User: The sulfurtransferase TusA presents an awkward surface: strands crowded with acidic side chains, with a small hydrophobic patch among them. How can an antibody Fv cover that patch while accommodating the charges around it?

Target: MSEYTLDCLGEACPVPLMKTEKELEKLNVGDLLIVSIDHSCAMKNVPEWARAQGHNVEIEEVDDGEWEVVIEKTK

Starting Fv: VH: QVQLQESGPGLVKPSQTLSLTCSFSGFSLDYFGTSVGWIRQPSGKGLEWLAHIYRHDYKFYNPSLKSRLTISKDTSKNQVSLKITSVTAADTAVYFCARFNLLKHSLDSWGQGTLVTVSS VL: DIQMTQSTSSLSASVGDRVTITCRASQSISRRLNWYQQKPGKAVKLLIYWAKKLQSGVPSRFSGSGSGTDYTLTISSLQQEDFATYFCQQITVSSWTFGQGTKLEIK

This is the structural model for those sequences.
């Protein structure tokens, strides 16, 4: 189990989702990917997509208008 | 309400194995965003991380001590245990258990600590 | 491994003073820096996480700031109960790293 970060600050949809999918493919089951997001569209779309893929997902607002999406790869 | 409590032997003789148990309530290790682990503090010194454990038995050890450490859990009893083999006077310290909260990336709840003295 | 350094081991101050405690990381960290308060015989308390977010129940006189390698904890008006040892920490899933601590003493 390893933790990886992906910085998507300043990036609008669909770029955070595209980067998230690409990075998650490189990881092993049980790894964590933490995605930093500051656009409201991506804050909705990235967790939604990851949950639809069957991954475990949490989201936290870490500053005003800035979120971290934590994804546990399950498959 | 999250609570953690350490229990240990108080006094251990050199070369023996030190066994510690952390009993906790108000959360479960069945959640990927949580870990429980051990930190120690020799008198007048800083904090030294020893080991921590996640669900599915993912375990992490301080590399400098790894050969002497064994961490384990009993999820049904809400307990995490640590064994330290071949103890010396250098292992005399206050031992804390603490909960890691992934969303905060922090140790957001700690036990009060238990003193373990290694002495002949 | 990332090393956390608190260059000041002890600091003297009076009630009412503004106090600043510093912490330096051996390489840039992504604001994943925590501050803890330790008093003898008591459980360690989380004060600040994410470099500047105040933990629930912590008085607003505590604040955190910093980025990159340099971080600070500030107490805006020191109270009697604030005399304690303060630790910074950077933490990952696999490793829990503490600074050496700064003891805040009555002048």
């Amino acid at each position: 189990m390893s933790e990886y970060t992906l910085d998507c600050l300043g990036e609008a949809c669909p770029v955070p989702l595209m980067k998230t999918e690409k990075e998650l493919e490189k990881l092993n089951v049980g790894d964590l990917l933490i995605v930093s997001i500051d656009h409201s569209c991506a804050m909705k779309n990235v967790p939604e997509w990851a949950r639809a893929q069957g991954h475990n997902v949490e989201i936290e607002e870490v500053d005003d208008g800035e979120w971290e999406v934590v994804i546990e790869k399950t498959k | 309400q999250v609570q953690l409590q350490e229990s240990g032997p108080g006094l251990v003789k050199p070369s023996q194995t030190l066994s510690l148990t952390c009993s906790f309530s108000g959360f479960s290790l069945d959640y990927f965003g949580t870990s429980v682990g051990w930190i120690r503090q020799p008198s007048g010194k800083g904090l030294e991380w020893l080991a921590h454990i996640y669900r599915h038995d993912y375990k992490f050890y301080n590399p400098s001590l790894k050969s002497r450490l064994t961490i384990s859990k009993d999820t049904s009893k809400n307990q995490v245990s640590l064994k330290i083999t071949s103890v010396t006077a250098a292992d005399t310290a206050v031992y804390f258990c603490a909960r890691f909260n992934l969303l905060k990336h922090s140790l957001d709840s700690w036990g009060q600590g238990t003193l373990v003295t290694v002495s002949s | 491994d990332i090393q956390m350094t608190q260059s000041t081991s002890s600091l003297s101050a009076s009630v009412g003073d503004r106090v600043t405690i510093t912490c330096r990381a051996s390489q840039s960290i992504s604001r994943r820096l925590n501050w803890y308060q330790q008093k003898p015989g008591k459980a360690v308390k989380l004060l600040i996480y994410w470099a500047k977010k105040l933990q629930s129940g912590v008085p607003s006189r505590f604040s955190g700031s910093g980025s990159g390698t340099d971080y600070t904890l500030t107490i805006s008006s020191l109270q009697q109960e604030d005399f304690a040892t303060y630790f910074c920490q950077q933490i990952t899933v696999s490793s829990w790293t503490f600074g050496q601590g700064t003891k805040l003493e009555i002048k």

Expert: The starting design meets the acids largely with light-chain arginines and lysines, and the patch with heavy-chain loops. All structures and outcomes here are computed, not measured in a laboratory. Numbering runs sequentially along each chain, and each design is compared with the baseline, the best design so far.

User: Heavy-chain Phe60, in CDR-H2, rests against target Met1. What does leucine in its place do?

Expert: It ranks lower. No reliable pose emerges, so the cause is uncertain, though the ring may suit methionine better.

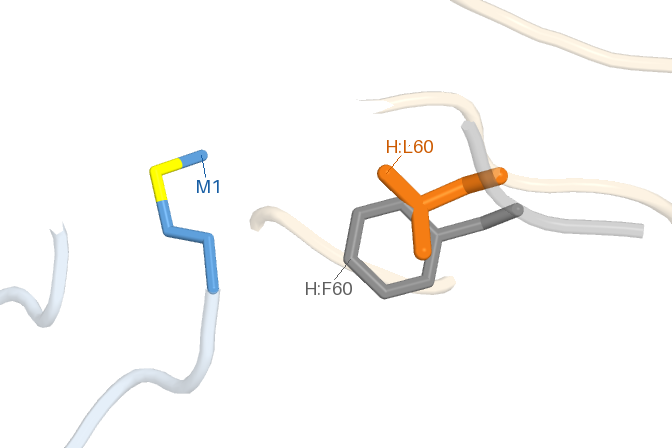
Leucine in place of heavy-chain Phe60 near target Met1, with the old side chain gray, the new one orange and target residues blue. Dashes in these pictures mark polar contacts in a single prediction; the discussion ignores those that don't recur across predictions.

User: In CDR-H1, heavy-chain Tyr31 hydrogen-bonds to target Glu58, and heavy-chain Phe32 touches target Leu32, Asn56, Glu58 and Glu72. What about glycine and threonine, respectively?

Expert: The pair is predicted to be deleterious. The pose is unresolved, but removing both rings plausibly costs packing.

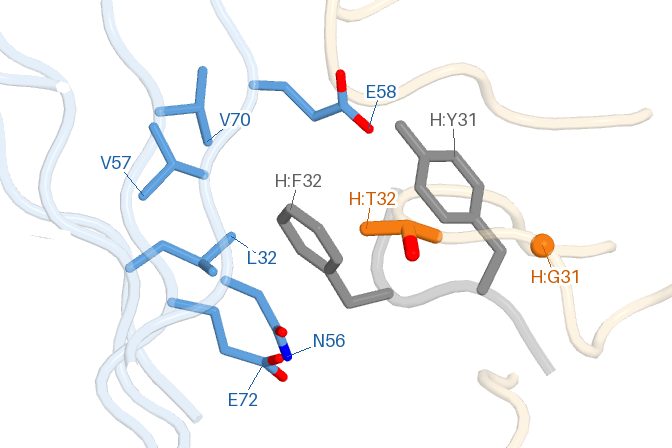
Glycine and threonine in place of heavy-chain Tyr31 and Phe32, overlaid on the baseline pose near target Asn56 and Glu58.

User: Light-chain Arg32, in CDR-L1, forms salt bridges with target Glu3 and Glu68. And threonine in its place?

Expert: That is predicted to be neutral and is not kept. Threonine finds no steady partner, and target Glu60 trades its bridge with light-chain Lys53 for a hydrogen bond from light-chain Tyr49. The arginine's bridges appear dispensable here.

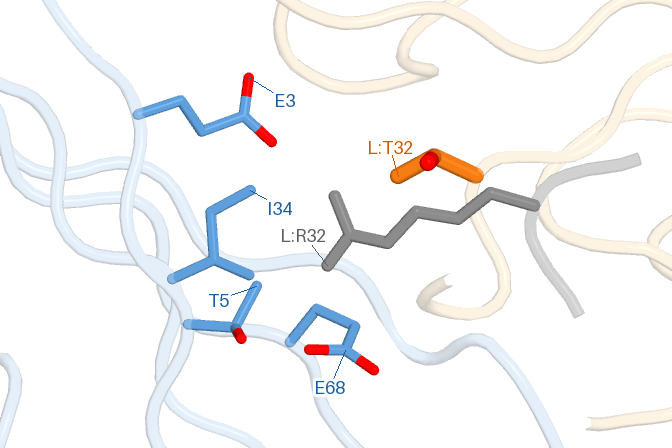
Threonine in place of light-chain Arg32, near target Glu3 and Glu68.

User: In CDR-H2, heavy-chain Arg55 pairs with target Glu72, and heavy-chain Tyr58 touches target Met1. Suppose they become asparagine and glutamate?

Expert: The design comes out behind in the prediction, without a dependable pose. Losing the charge pair may contribute.

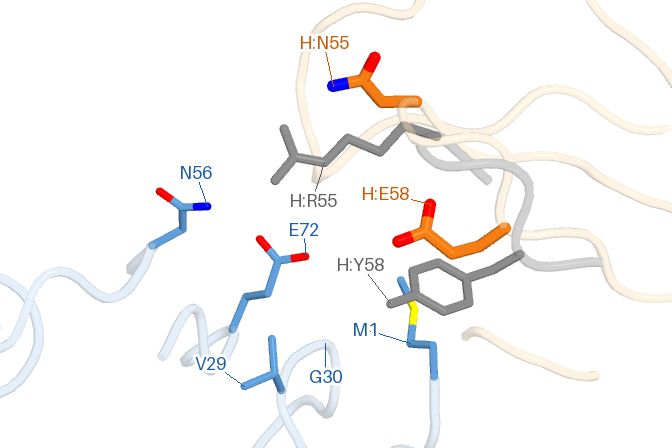
Asparagine and glutamate in place of heavy-chain Arg55 and Tyr58, near target Met1 and Glu72.

User: And lysine in place of that Arg55, with methionine in place of Tyr58?

Expert: This also ranks lower, its pose uncertain. Retaining a positive charge seems insufficient, although either mutation could be responsible.

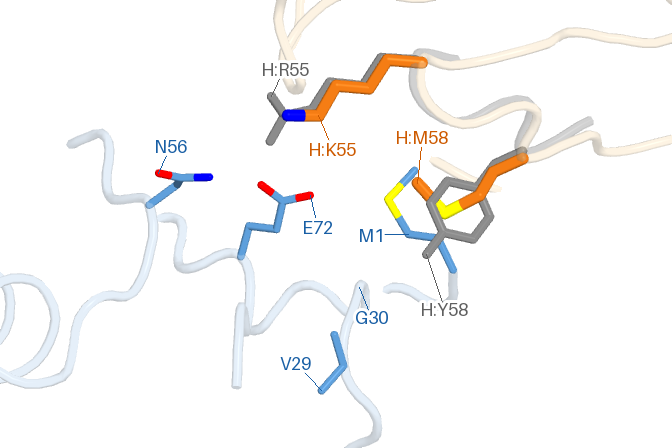
Lysine and methionine in place of heavy-chain Arg55 and Tyr58, near target Met1 and Glu72.

User: Heavy-chain His105, in CDR-H3, hydrogen-bonds to target Glu3. How does serine fare there?

Expert: It is predicted to be harmful. Its contacts cannot be assigned, but serine may be too short to reach the target.

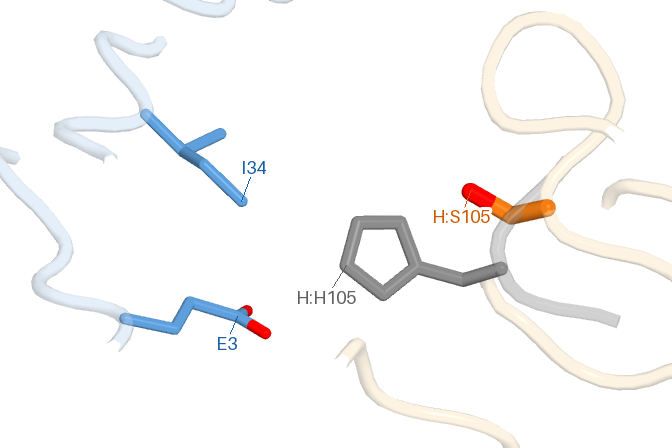
Serine in place of heavy-chain His105, near target Glu3 and Ile34.

User: What about aspartate in place of heavy-chain Tyr58, which lies against target Met1?

Expert: It ranks far higher and becomes the baseline. Aspartate still touches Met1, while heavy-chain Phe32 gains target Val57 and heavy-chain Leu103 gains target Glu60. These modest shifts do not explain so large a gain.

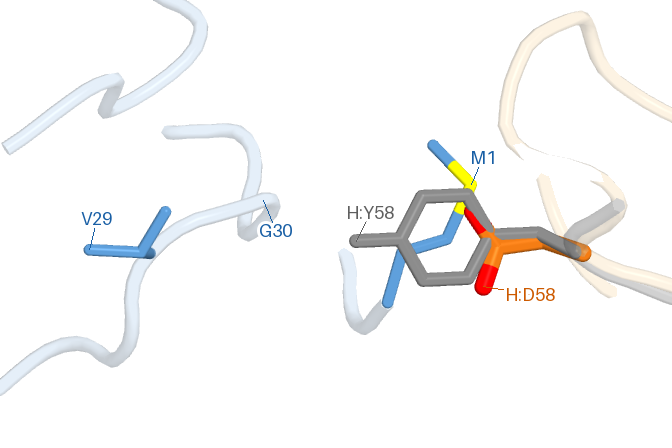
Aspartate in place of heavy-chain Tyr58, near target Met1, Val29 and Gly30.

User: In CDR-L2, light-chain Trp50 covers target Val62 and Glu68, and light-chain Lys52 pairs with target Asp63. What if they become tyrosine and serine?

Expert: Together they are predicted to be harmless, but the baseline stays. Tyrosine keeps both contacts and hydrogen-bonds to Glu68, serine loses the salt bridge, and heavy-chain Phe60 leaves target Met1. The gains and losses may cancel.

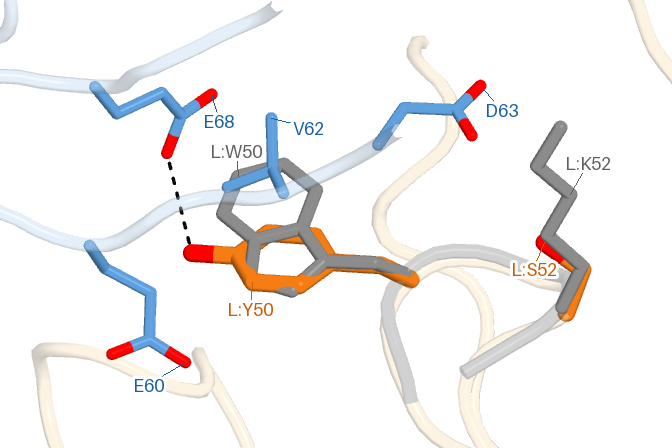
Tyrosine and serine in place of light-chain Trp50 and Lys52, near target Val62, Asp63 and Glu68.

User: Light-chain Val93, in CDR-L3, touches target Glu3 and makes a backbone hydrogen bond with it. What does tyrosine do there?

Expert: It is predicted to be strongly deleterious. No trustworthy pose results; perhaps the ring is too bulky for this spot.

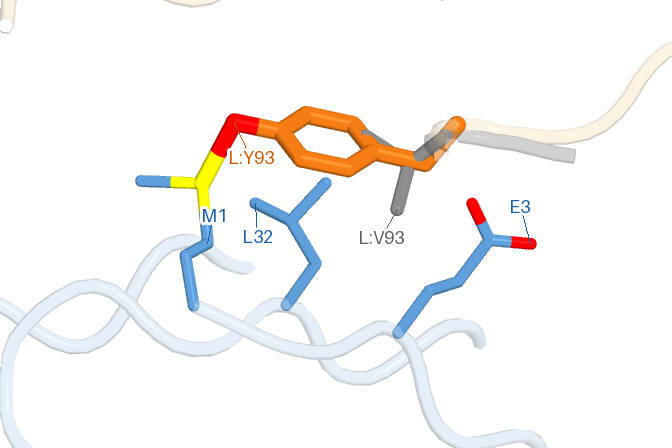
Tyrosine in place of light-chain Val93, near target Met1, Glu3 and Leu32.

User: Heavy-chain Phe32 now touches target Asn56, Val57, Glu58 and Glu72, while heavy-chain His105 bonds to target Glu3. What about tryptophan in place of each?

Expert: The pair comes out ahead in the prediction, and both carry forward. Heavy-chain Trp32 adds target Val70, and heavy-chain Trp105 lies on target Glu3, Leu32 and Ile34. Among other shifts, light-chain Arg31 exchanges target Asp63 for Glu68. Larger rings probably cover the hydrophobic patch better, though neither earns separate credit.

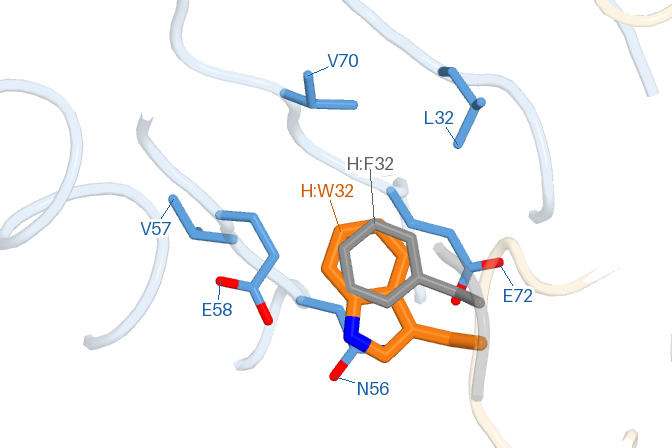
Tryptophan in place of heavy-chain Phe32, near target Asn56, Val57, Glu58 and Val70.

User: Heavy-chain Leu102, in CDR-H3, contacts target Glu58 and Val70. And isoleucine in its place?

Expert: That is predicted to be helpful and joins the baseline. Only the Val70 contact remains, so contacts alone do not account for it; branching nearer the backbone might steady the loop.

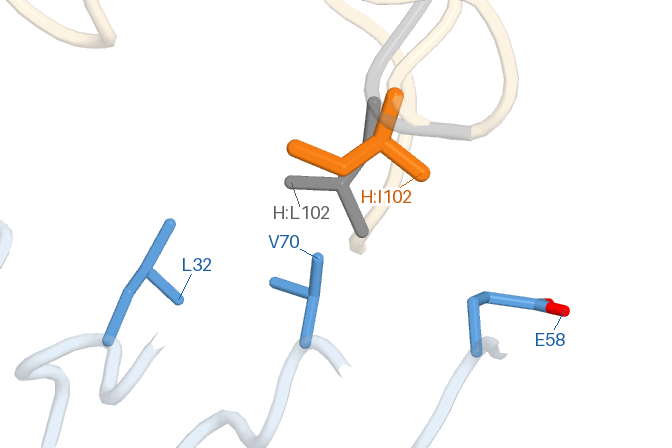
Isoleucine in place of heavy-chain Leu102, near target Leu32, Glu58 and Val70.

User: What about valine in place of light-chain Trp50, over target Val62 and Glu68?

Expert: The design ranks lower. Valine keeps Val62 but loses Glu68, suggesting that spanning both takes a larger side chain, such as tryptophan or tyrosine.

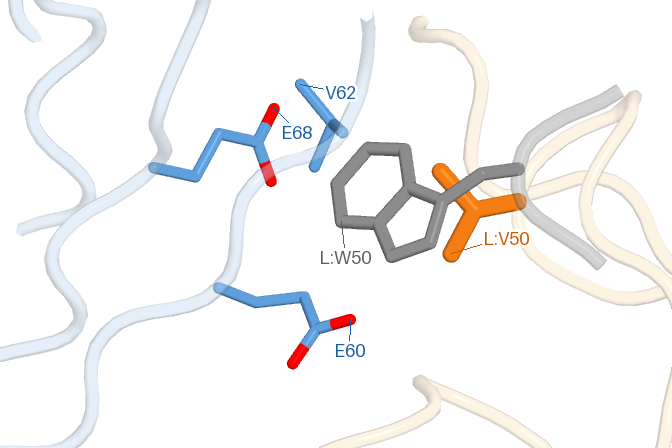
Valine in place of light-chain Trp50, near target Val62 and Glu68.

User: Heavy-chain Tyr31 bonds to target Glu58, and heavy-chain Trp32 now spans target Leu32, Asn56, Val57, Glu58, Val70 and Glu72. Suppose they become leucine and valine?

Expert: This falls far behind in the prediction, with no settled pose. Hydrophobic character alone apparently cannot replace the two rings and the hydroxyl.

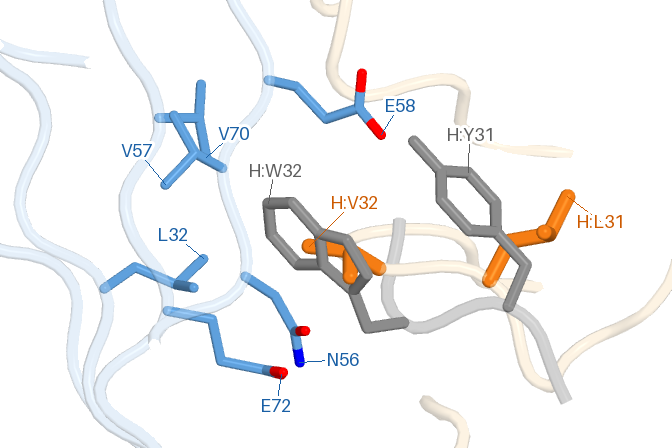
Leucine and valine in place of heavy-chain Tyr31 and Trp32, near target Glu58 and Val70.

User: Heavy-chain Tyr54, in CDR-H2, touches target Met1, and light-chain Trp50 covers target Val62 and Glu68. How do isoleucine and tyrosine fare, respectively?

Expert: The combination is predicted to be harmful. Isoleucine keeps Met1, while tyrosine touches target Glu60 and Val62 and hydrogen-bonds to Glu68. However, heavy-chain Asp58 loses Met1 and light-chain Val93 loses target Leu32. This tyrosine appears earlier in a neutral pair, so isoleucine is the likelier cause, though neither mutation is isolated.

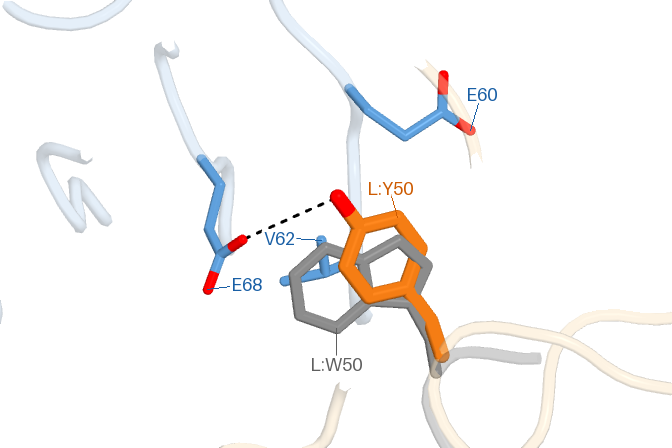
Tyrosine in place of light-chain Trp50, near target Glu60, Val62 and Glu68.

User: Back around target Glu58, what about arginine in place of heavy-chain Tyr31, with threonine in place of heavy-chain Trp32?

Expert: It ranks far lower. Arginine makes no lasting contact despite the nearby acids. Threonine hydrogen-bonds to target Asn56 and Glu72 but gives up the rest of tryptophan's footprint, probably a poor exchange.

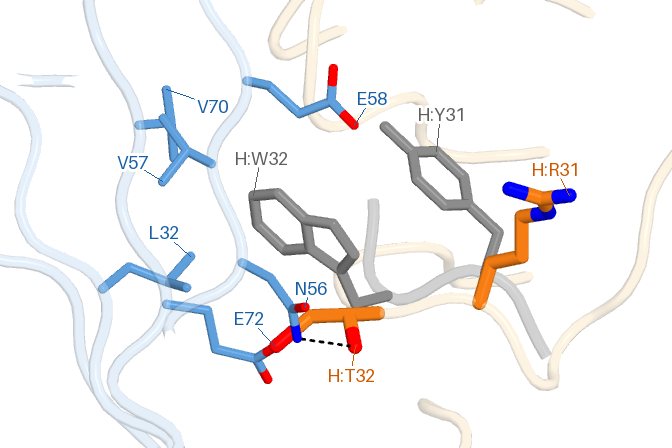
Arginine and threonine in place of heavy-chain Tyr31 and Trp32, near target Asn56, Glu58 and Glu72.

User: And tyrosine alone in place of heavy-chain Trp32, across that same footprint?

Expert: It comes out behind in the prediction. Tyrosine hydrogen-bonds to target Glu58 and the backbone of Val57, but loses target Leu32, Val70 and Glu72. Broad coverage seems to matter more here than added hydrogen bonds.

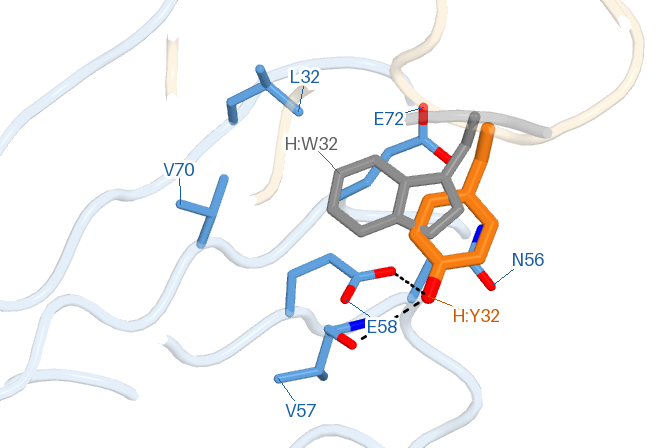
Tyrosine in place of heavy-chain Trp32, near target Val57, Glu58 and Val70.

User: Heavy-chain Leu103, in CDR-H3, rests on target Glu58, and light-chain Val93 now touches target Met1, Glu3 and Leu32. What if they become tyrosine and asparagine?

Expert: The pair is predicted to be deleterious. Tyrosine keeps Glu58, while asparagine adds a hydrogen bond to Glu3 but leaves Met1 and Leu32. Heavy-chain Trp32 also loses target Leu32 and Val70, and heavy-chain Arg55 loses its salt bridge. These losses probably outweigh the new bond, whichever mutation causes them.

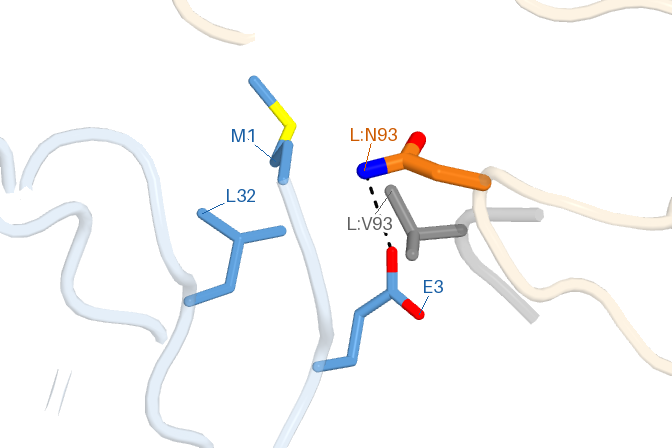
Asparagine in place of light-chain Val93, near target Met1, Glu3 and Leu32.

User: Which design is best overall, and what does this target want from a binder?

Expert: The best ranks far higher than the start and has a confidently predicted interface. Its mutations are all heavy-chain: tryptophan in place of Phe32 and His105, aspartate in place of Tyr58, and isoleucine in place of Leu102.

Final Fv: VH: QVQLQESGPGLVKPSQTLSLTCSFSGFSLDYWGTSVGWIRQPSGKGLEWLAHIYRHDDKFYNPSLKSRLTISKDTSKNQVSLKITSVTAADTAVYFCARFNILKWSLDSWGQGTLVTVSS VL: DIQMTQSTSSLSASVGDRVTITCRASQSISRRLNWYQQKPGKAVKLLIYWAKKLQSGVPSRFSGSGSGTDYTLTISSLQQEDFATYFCQQITVSSWTFGQGTKLEIK

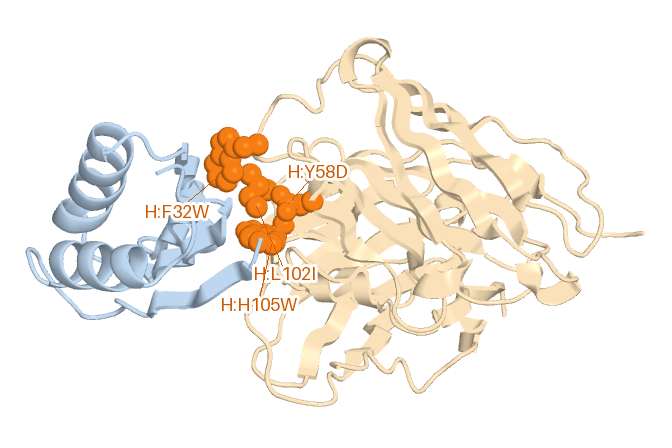
The final complex, with the target pale blue, the binder pale orange and the mutated side chains as orange spheres.

The predictions favor broad coverage of the hydrophobic patch. Heavy-chain Trp32 spans target Leu32, Val70 and their neighbors, while heavy-chain Trp105, in the final model, touches target Ile34 and Val70 and hydrogen-bonds to Glu68. They also favor heavy-chain Ile102 against target Val70 and heavy-chain Asp58 beside target Met1, for reasons the contacts leave open. An aromatic ring suits light-chain position 50, and compact, hydrophobic valine suits light-chain position 93.

Basic residues meet the surrounding acids, but the salt bridges of light-chain Arg32, and perhaps Lys52, look expendable. The predictions argue against smaller side chains at heavy-chain positions 32, 60 and 105, valine at light-chain 50, a bulky ring at light-chain 93, and trading hydrophobic coverage for extra hydrogen bonds.